The target was DNA-directed RNA polymerase subunit omega from Planctomycetota, possibly a single domain of it.

Target sequence: MEELKEEYIINKVGGRFKLSTLIQKRLVALNAGSRPLVTIASENKMEIVLEEIKQDKIHLDMSNEVRITGEGEGGQFFDDFGGDL

Starting antibody Fv, numbered sequentially along each chain: VH: QVQLQESGPGLVAPSQSLSITCTVSGFTSFLDFDNWVRQPPGKGLEWLGMIDDAGDTLYNSALKSRLSISKDNSKSQVFLKMNSLHTDDTARYYCARNILFMNQYWGQGTTLTVSS VL: DIVLTQSPASLSASVGETVTITCRASGNVNAFVAWYQQKQGKSPQLLVYYFSNLADGVPSRFSGSGSGTQYSLKINSLQPEDFGSYYCQHYNDFLWTFGGGTKLEIK

Modelled complex:
């Protein structure tokens, strides 16, 4: 069961290297005070990041920067207003 | 906790091959990246390569033609093979497990001497 | 290939001083920079990852900073246990390269 969830997330992001980069950068951002883009019962930041990925809230761009999915280029600088749910 | 222990031959003649085993104990993750790093006596650190949970590898480009990294997940072992040894390959060889760079674990290292 | 130039190569300082070690990359490393401490006879230990984040258990007197091709490790209020060697490292594109190291000696 856990292995199926792991493979789904790996394939969604495009490999273990890309997934690890996305998770690391997003955890750093959450630890620095960025707002979560999902609402879940857990306060565990790893669970929050995995849910953000599952719901297509974040991705890596071609420069390996974390972007909020659906925002235009440059929208990351307005993350507090661009992360509207 | 994760613990790593390297084991190898200690002394090898030039032109021969090296095989070092890293035995890993403790919890595992699908994002485990196992690395090999060496350090010649009195010198700095040199990365050799890495292997992910699925067995995919990356190598130091300067050494790639002589290196092979593999693993056996059922035995919790990672293997380093290096061919065509030179005396310059004399070093302490470490394995290290990296998980998102937030959790990193190192073995004690094992010394290889390449000498006639 | 990206080369990391670490300076100084050696450094002596007194307990209580603040020291800074620098690392210059020959190309863009996208802030994928880490710092390591290695005490004599021991394995390296991660201090900082992603240029500025402290690894678990690392004292707050350590800090990392930088951008582009220039990165620094700062040690405030130097303690006797901080003696040893320090290495910068990049992991951009999942390839590791270490700097040449800085030997820190406590007066």
């Amino acid at each position: 069961m856990e292995e199926l969830k792991e493979e789904y997330i790996i394939n969604k992001v495009g490999g273990r290297f890309k997934l690890s980069t996305l998770i690391q950068k997003r955890l750093v951002a959450l630890n620095a005070g960025s707002r979560p883009l999902v609402t879940i019962a857990s306060e565990n930041k790893m669970e929050i990041v995995l849910e953000e990925i599952k719901q297509d809230k974040i991705h890596l761009d071609m420069s390996n920067e974390v972007r909020i999915t659906g925002e235009g280029e440059g929208g990351q600088f307005f993350d507090d207003f661009g992360g509207d749910l | 906790q994760v613990q790593l222990q390297e084991s190898g031959p200690g002394l090898v003649a030039p032109s021969q091959s090296l095989s070092i085993t890293c035995t890993v104990s403790g919890f595992t993750s699908f994002l485990d990246f196992d690395n090999w790093v060496r350090q010649p006596p009195g010198k700095g650190l040199e990365w050799l390569g890495m292997i992910d949970d699925a067995g995919d590898t990356l190598y130091n480009s300067a050494l790639k033609s002589r290196l092979s990294i593999s693993k056996d997940n059922s035995k919790s072992q990672v293997f380093l093979k290096m061919n065509s040894l030179h005396t310059d390959d004399t070093a302490r060889y470490y394995c290290a497990r990296n998980i998102l760079f937030m959790n990193q674990y190192w073995g004690q290292g094992t010394t290889l001497t390449v000498s006639s | 290939d990206i080369v990391l130039t670490q300076s100084p190569a050696s450094l002596s300082a007194s307990v209580g001083e603040t020291v800074t070690i620098t690392c210059r990359a020959s190309g863009n490393v996208n802030a994928f920079v880490a710092w390591y401490q290695q005490k004599q006879g021991k394995s390296p230990q991660l201090l900082v990852y992603y240029f500025s984040n402290l690894a678990d258990g690392v004292p707050s007197r350590f800090s990392g900073s930088g951008s582009g091709t220039q990165y620094s490790l700062k040690i405030n209020s130097l303690q006797p246990e901080d003696f040893g060697s320090y290495y910068c490292q990049h992991y951009n594109d999942f390839l590791w390269t270490f700097g040449g190291g800085t030997k820190l000696e406590i007066k």

All structures here were modelled, so every effect on binding is a prediction, not a measurement.

## Trial 1

Heavy-chain L31V and light-chain Y91S together ranked worse than the starting design. Heavy-chain L31, in CDR-H1, had packed against target R16, while light-chain Y91, in CDR-L3, had hydrogen-bonded to target Q24. Valine and serine are both shorter than what they replaced and may have fallen short of those partners. The variant could not be placed reliably on the target, however, so its contacts were unknown.

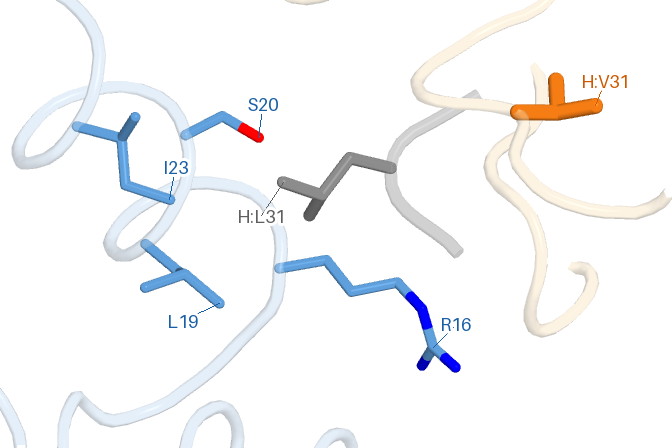
Heavy-chain L31V laid onto the earlier pose near target R16, L19, S20 and I23, with the old side chain gray, the new one orange and target residues blue. Here and below, any dashes link polar atoms that lie close in one sampled model; some don't hold up in repeat predictions, and the text doesn't count them.

## Trial 2

With heavy-chain F33Y and M102Y, the modelled interaction got weaker. Heavy-chain F33, in CDR-H1, had rested against target R16, F17 and S20, and heavy-chain M102, in CDR-H3, against target L27. The first substitution added a hydroxyl, which is costly to bury without a partner, and the second exchanged a flexible chain for a bulky ring. Either might have disturbed the fit, but no dependable pose emerged to show which.

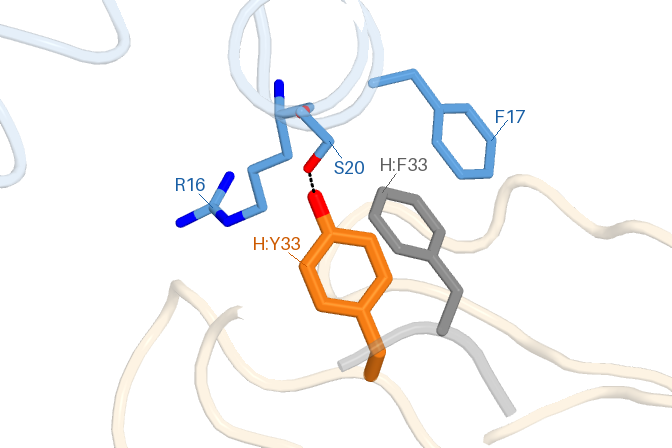
Heavy-chain F33Y with target R16, F17 and S20.

## Trial 3

Heavy-chain F30Y, paired with light-chain Y49R, gave a poorer predicted binder. Heavy-chain F30, in CDR-H1, had laid its ring against target E6, I10 and L19 and made a backbone hydrogen bond to target R16. Light-chain Y49, a framework residue, had only grazed target Q24. A hydroxyl beside isoleucine and leucine, or a new positive charge near a helix rich in basic residues, could have been unwelcome. The variant's placement was too uncertain to test either idea, and the starting design remained the running best.

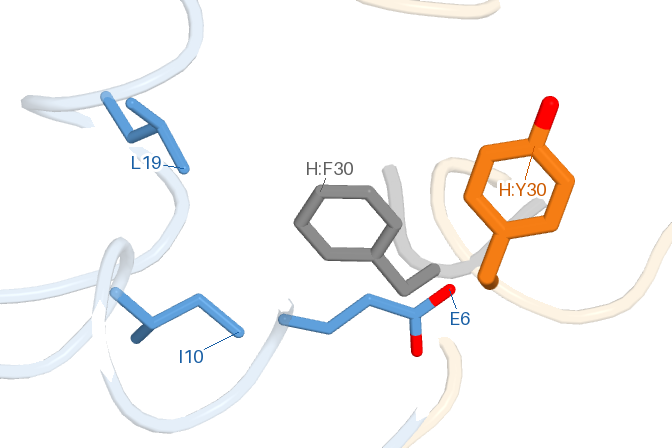
Heavy-chain F30Y laid onto the earlier pose, beside target E6, I10 and L19.

## Trial 4

Light-chain D93N and F94L, neighbors in CDR-L3, left the ranking about the same. Light-chain D93 had just brushed target N64, whereas the asparagine made a backbone hydrogen bond to target Q24. The leucine kept the phenylalanine's contact with target F17 and added target S20.

The pose also shifted. Heavy-chain D56 reached target F17, and light-chain N30 and F32 met target V28 and L27, respectively. In exchange, heavy-chain L100 left target S20, and light-chain F32 and Y50 left target K25 and V28. Gains and losses apparently balanced, and the pair was not kept.

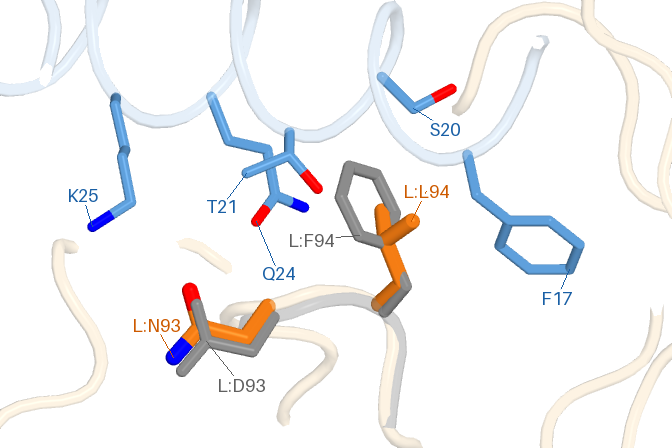
Light-chain F94L and D93N, with the old binder laid onto the new pose, near target F17, S20, T21, Q24 and K25.

## Trial 5

The combination of heavy-chain L31I and light-chain F32V was computed to be unfavorable. Heavy-chain L31 had lain against target R16, and light-chain F32, in CDR-L1, against target K25. Isoleucine, like the valine of trial 1, branches closer to the backbone than leucine, which may have suited this site poorly. Losing the light-chain ring also removed a broad surface for lysine's hydrocarbon stem. Without a trustworthy pose, both explanations stayed tentative.

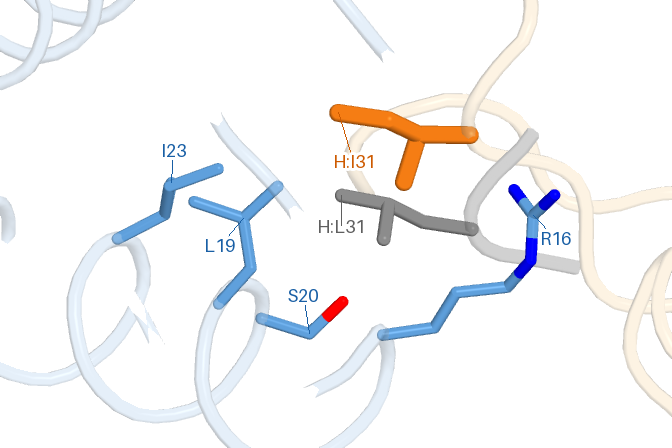
Heavy-chain L31I with target R16, L19, S20 and I23.

## Trial 6

Heavy-chain L58V and light-chain F32Y made a better predicted binder. The smaller valine, in CDR-H2, still packed against target F17, and the tyrosine lay against target K25 as the phenylalanine had. Both substitutions thus preserved their packing while modestly changing size or polarity. Elsewhere, the hydrogen bond from light-chain Y91 to target Q24 disappeared, so the contacts did not explain the gain. Both substitutions were carried into the new running best.

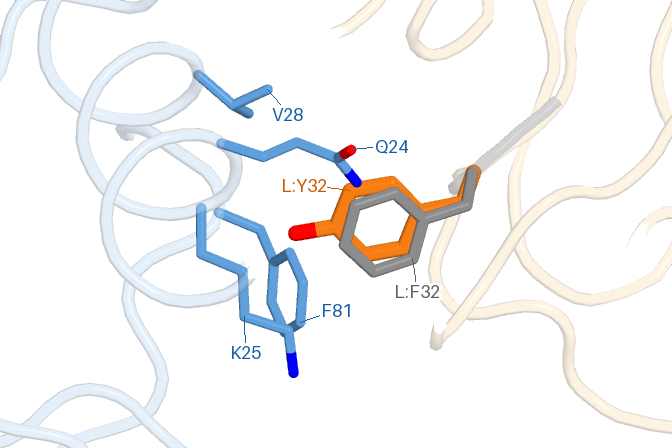
Light-chain F32Y, with the old binder laid onto the new pose, near target Q24, K25 and V28.

## Trial 7

Heavy-chain L31P with D52G ranked far worse than the running best. In that design, heavy-chain L31 packed against target L19, and heavy-chain D52, in CDR-H2, against target R16 and F17. Proline restricts the backbone and glycine loosens it, so this pair may have reshaped both loops as well as removing contacting side chains. The model found no convincing arrangement for the complex.

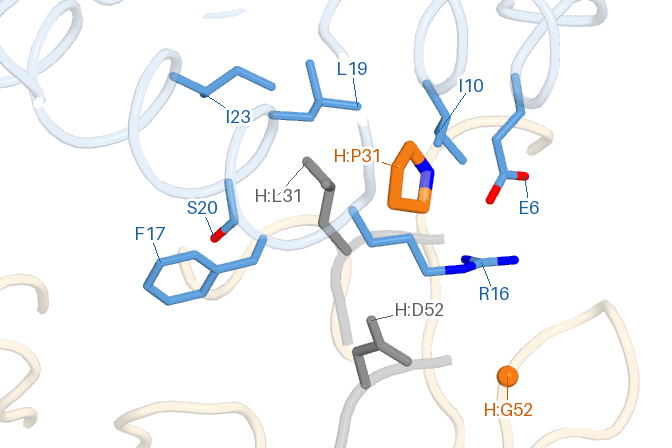
Heavy-chain L31P and D52G, with target residues including R16, F17 and L19.

## Trial 8

Heavy-chain F30R and light-chain Y32W were expected to hurt binding. The arginine kept the packing on target E6 and the backbone hydrogen bond to target R16, and it formed a salt bridge with target E7. However, it gave up the hydrophobic contacts with target I10 and L19 and put a positive charge close to target R16. The tryptophan left target K25 for Q24 and V28, and the pose moved. A new salt bridge was not enough here, plausibly because it came with lost packing and repulsion, though the tryptophan may also have contributed.

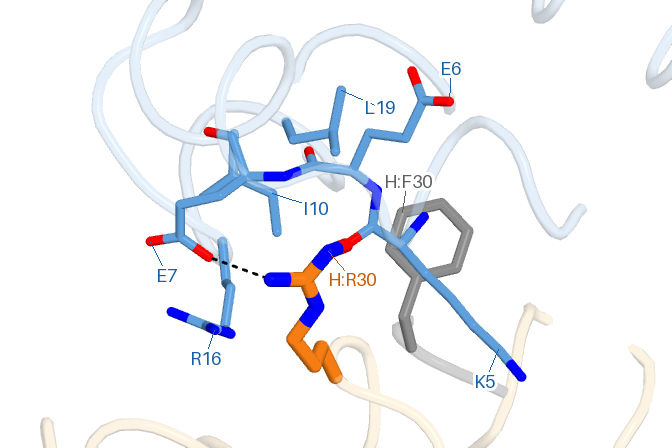
Heavy-chain F30R among target E6, E7, I10, R16 and L19.

## Trial 9

The modelled interaction got stronger with heavy-chain I99F and M102N, both in CDR-H3. Position 99 had no consistent target contact before or after, and the asparagine lost the methionine's faint touch on target L27. Elsewhere, heavy-chain L31 gained packing on target R16, while heavy-chain D53 lost both its packing and its salt bridge with that residue. An indirect effect on loop shape was possible, but the contacts offered no clear explanation. This variant became the running best.

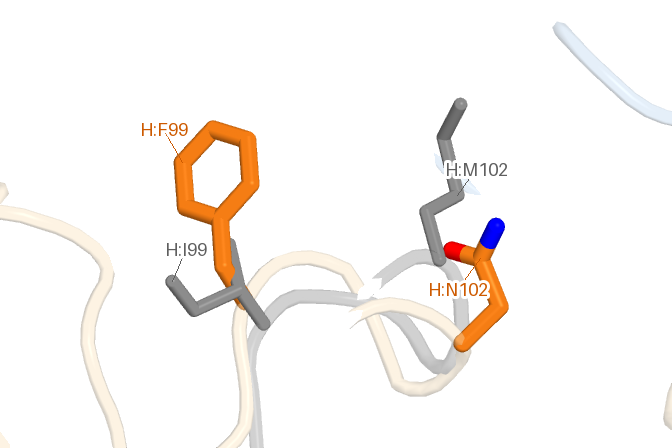
Heavy-chain M102N and I99F, with the old binder laid onto the new pose and no target residue close enough to draw.

## Trial 10

Light-chain D93N and F94L, tried on this newer background, made no appreciable difference to the ranking. Light-chain D93 had packed against target T21 and N64 and hydrogen-bonded to the latter; the asparagine retained only the packing on N64. Leucine stood in for phenylalanine against target F17, and light-chain N92 gained a hydrogen bond to target K25. One polar contact may have offset the loss of another. The running best was unchanged.

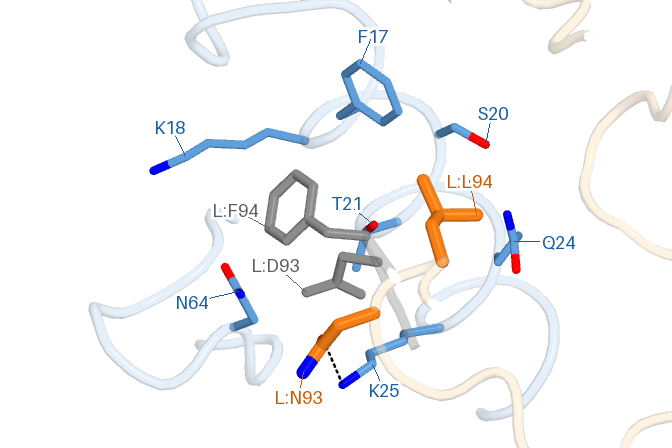
Light-chain D93N and F94L, with target residues including F17, T21, K25 and N64.

## Trial 11

Heavy-chain L100G and light-chain Y50D produced a much poorer predicted binder. Heavy-chain L100, in CDR-H3, had nestled against target I23, Q24 and M46, and light-chain Y50, in CDR-L2, had covered target V28. Glycine left nothing to fill the first patch, and aspartate offered a charge where a ring had met a nonpolar side chain. Lost hydrophobic packing was the likely cause, although no reliable pose was available to confirm it.

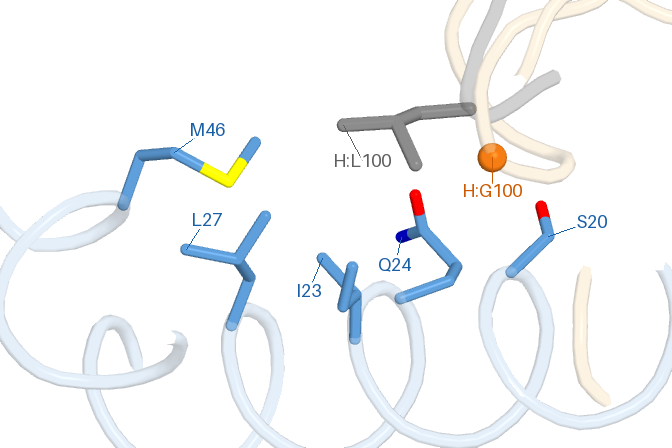
Heavy-chain L100G with target S20, I23, Q24, L27 and M46.

## Trial 12

Heavy-chain D53V together with light-chain N92G was computed to be favorable. The valine, in CDR-H2, only skimmed target R16, as the aspartate had since trial 9, so no salt bridge remained to be lost. Light-chain N92, in CDR-L3, had made no lasting contact, and the glycine came lightly against target T21 and K25. Heavy-chain F30 meanwhile lost its packing on target L19. Glycine may have let the loop settle closer, but these small changes did not establish a cause. Both substitutions joined the running best.

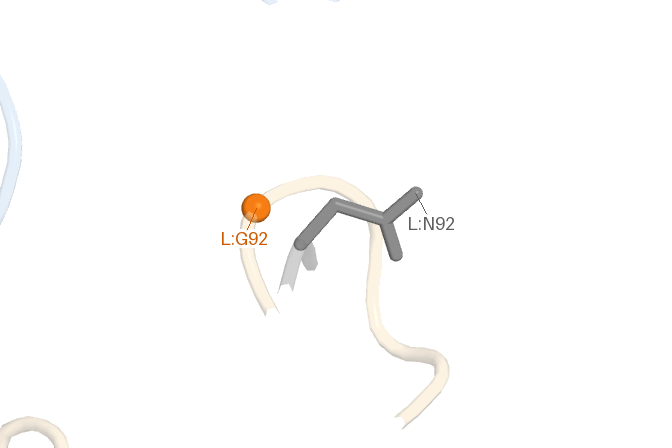
Light-chain N92G, with no target residue near enough to be drawn.

## Trial 13

With heavy-chain V53L and light-chain Y91S, the modelled interaction got much weaker. The leucine packed against target R16, which valine had scarcely reached, while the serine lost the tyrosine's light contact with target Q24. Heavy-chain F99 and F101 gained packing on target M46 and Q24, respectively, and light-chain F94 lost target T21.

The size of the drop was not obvious from these contacts. Light-chain Y91S had also appeared in trial 1, suggesting that the ring might support the surrounding loops even when it hardly touches the target.

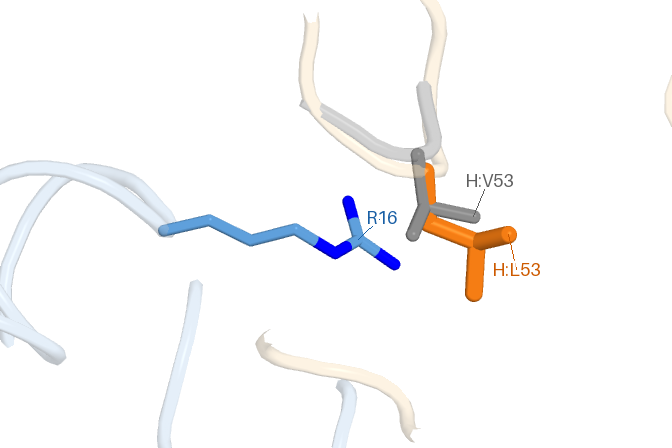
Heavy-chain V53L beside target R16.

## Trial 14

Light-chain N30G and F94L ranked worse. Light-chain N30, in CDR-L1, had hydrogen-bonded to target E65, which the glycine merely brushed. Light-chain F94 had spanned target F17, K18 and T21, but the leucine held only F17. Heavy-chain M50, D52 and V58 all lost their packing on target F17, while heavy-chain F30, F99 and L100 gained target L19, M46 and S20, respectively.

Light-chain F94L had been tolerated twice alongside D93N, so leucine was not always harmful. The lost hydrogen bond, the looser enclosure of target F17, or both may have mattered on this background.

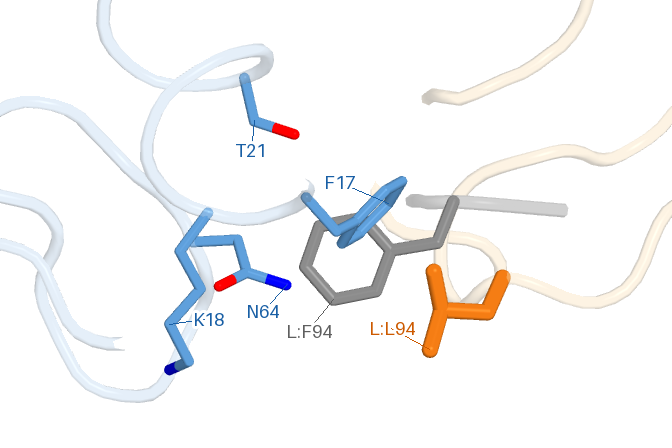
Light-chain F94L with target F17, K18, T21 and N64.

## Trial 15

Heavy-chain V53L and A54G, adjacent in CDR-H2, ranked about level with the running best and were not kept. Leucine again packed against target R16, and glycine, like alanine, made only glancing contact with it. The extra packing brought no net predicted benefit. Tolerance of leucine here pointed toward light-chain Y91S as the main liability in trial 13, although neither substitution was tested alone.

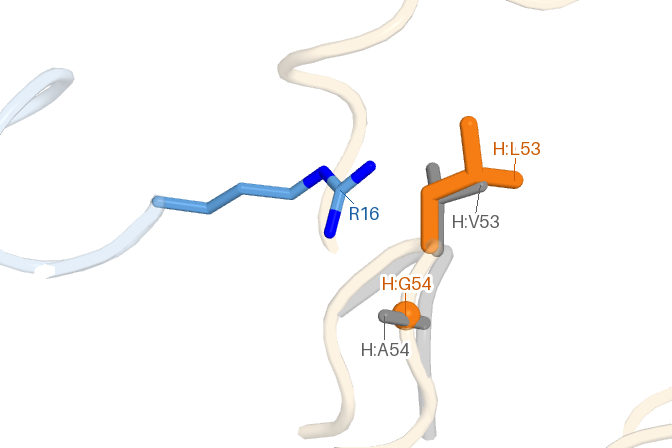
Heavy-chain V53L and A54G beside target R16.

## The final design

The best design overall came from trial 12 and ranked far better than the start. It carried heavy-chain D53V, L58V, I99F and M102N and light-chain F32Y and N92G, and its interface was predicted with moderate confidence.

Final sequences: VH: QVQLQESGPGLVAPSQSLSITCTVSGFTSFLDFDNWVRQPPGKGLEWLGMIDVAGDTVYNSALKSRLSISKDNSKSQVFLKMNSLHTDDTARYYCARNFLFNNQYWGQGTTLTVSS VL: DIVLTQSPASLSASVGETVTITCRASGNVNAYVAWYQQKQGKSPQLLVYYFSNLADGVPSRFSGSGSGTQYSLKINSLQPEDFGSYYCQHYGDFLWTFGGGTKLEIK

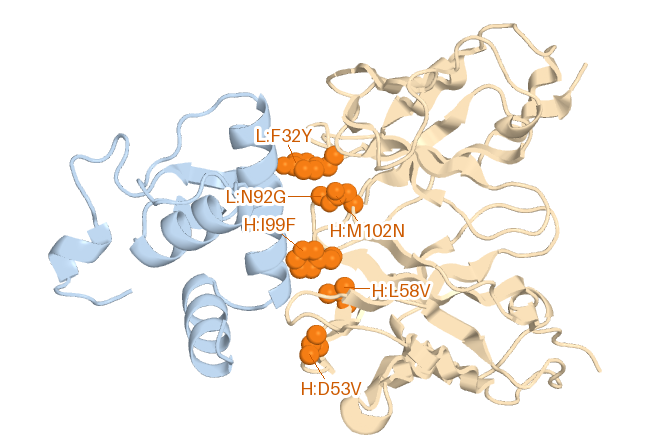
The whole final complex, with the target pale blue, the binder pale orange and side chains that differ from the start as orange spheres.

Because substitutions came in pairs, preferences at single positions remained inferences. The predictions favored nonpolar and aromatic coverage of the target's helical surface. Heavy-chain F30 supplied a ring for target E6 and I10 and a backbone hydrogen bond to target R16, while heavy-chain L31 packed on target R16 and L19. Target F17 was enclosed by heavy-chain F33, M50, D52 and V58 and light-chain F94. Further along, the favored arrangement had a leucine at heavy-chain 100 against target I23, Q24 and M46, and tyrosines at light-chain 32 and 50 against target K25 and V28. Light-chain N30 added a polar side chain for target E65.

The predictions left room for change at lightly engaged positions, namely heavy-chain 53, 99 and 102 and light-chain 92, and did not require a salt bridge to target R16. They disfavored variants that replaced heavy-chain L31, added a hydroxyl to heavy-chain F30 or F33, or put a positive charge beside target R16. They also argued against shrinking light-chain Y91, moving light-chain 32 to valine or tryptophan, and trading well-packed side chains for glycine, proline or a charged residue.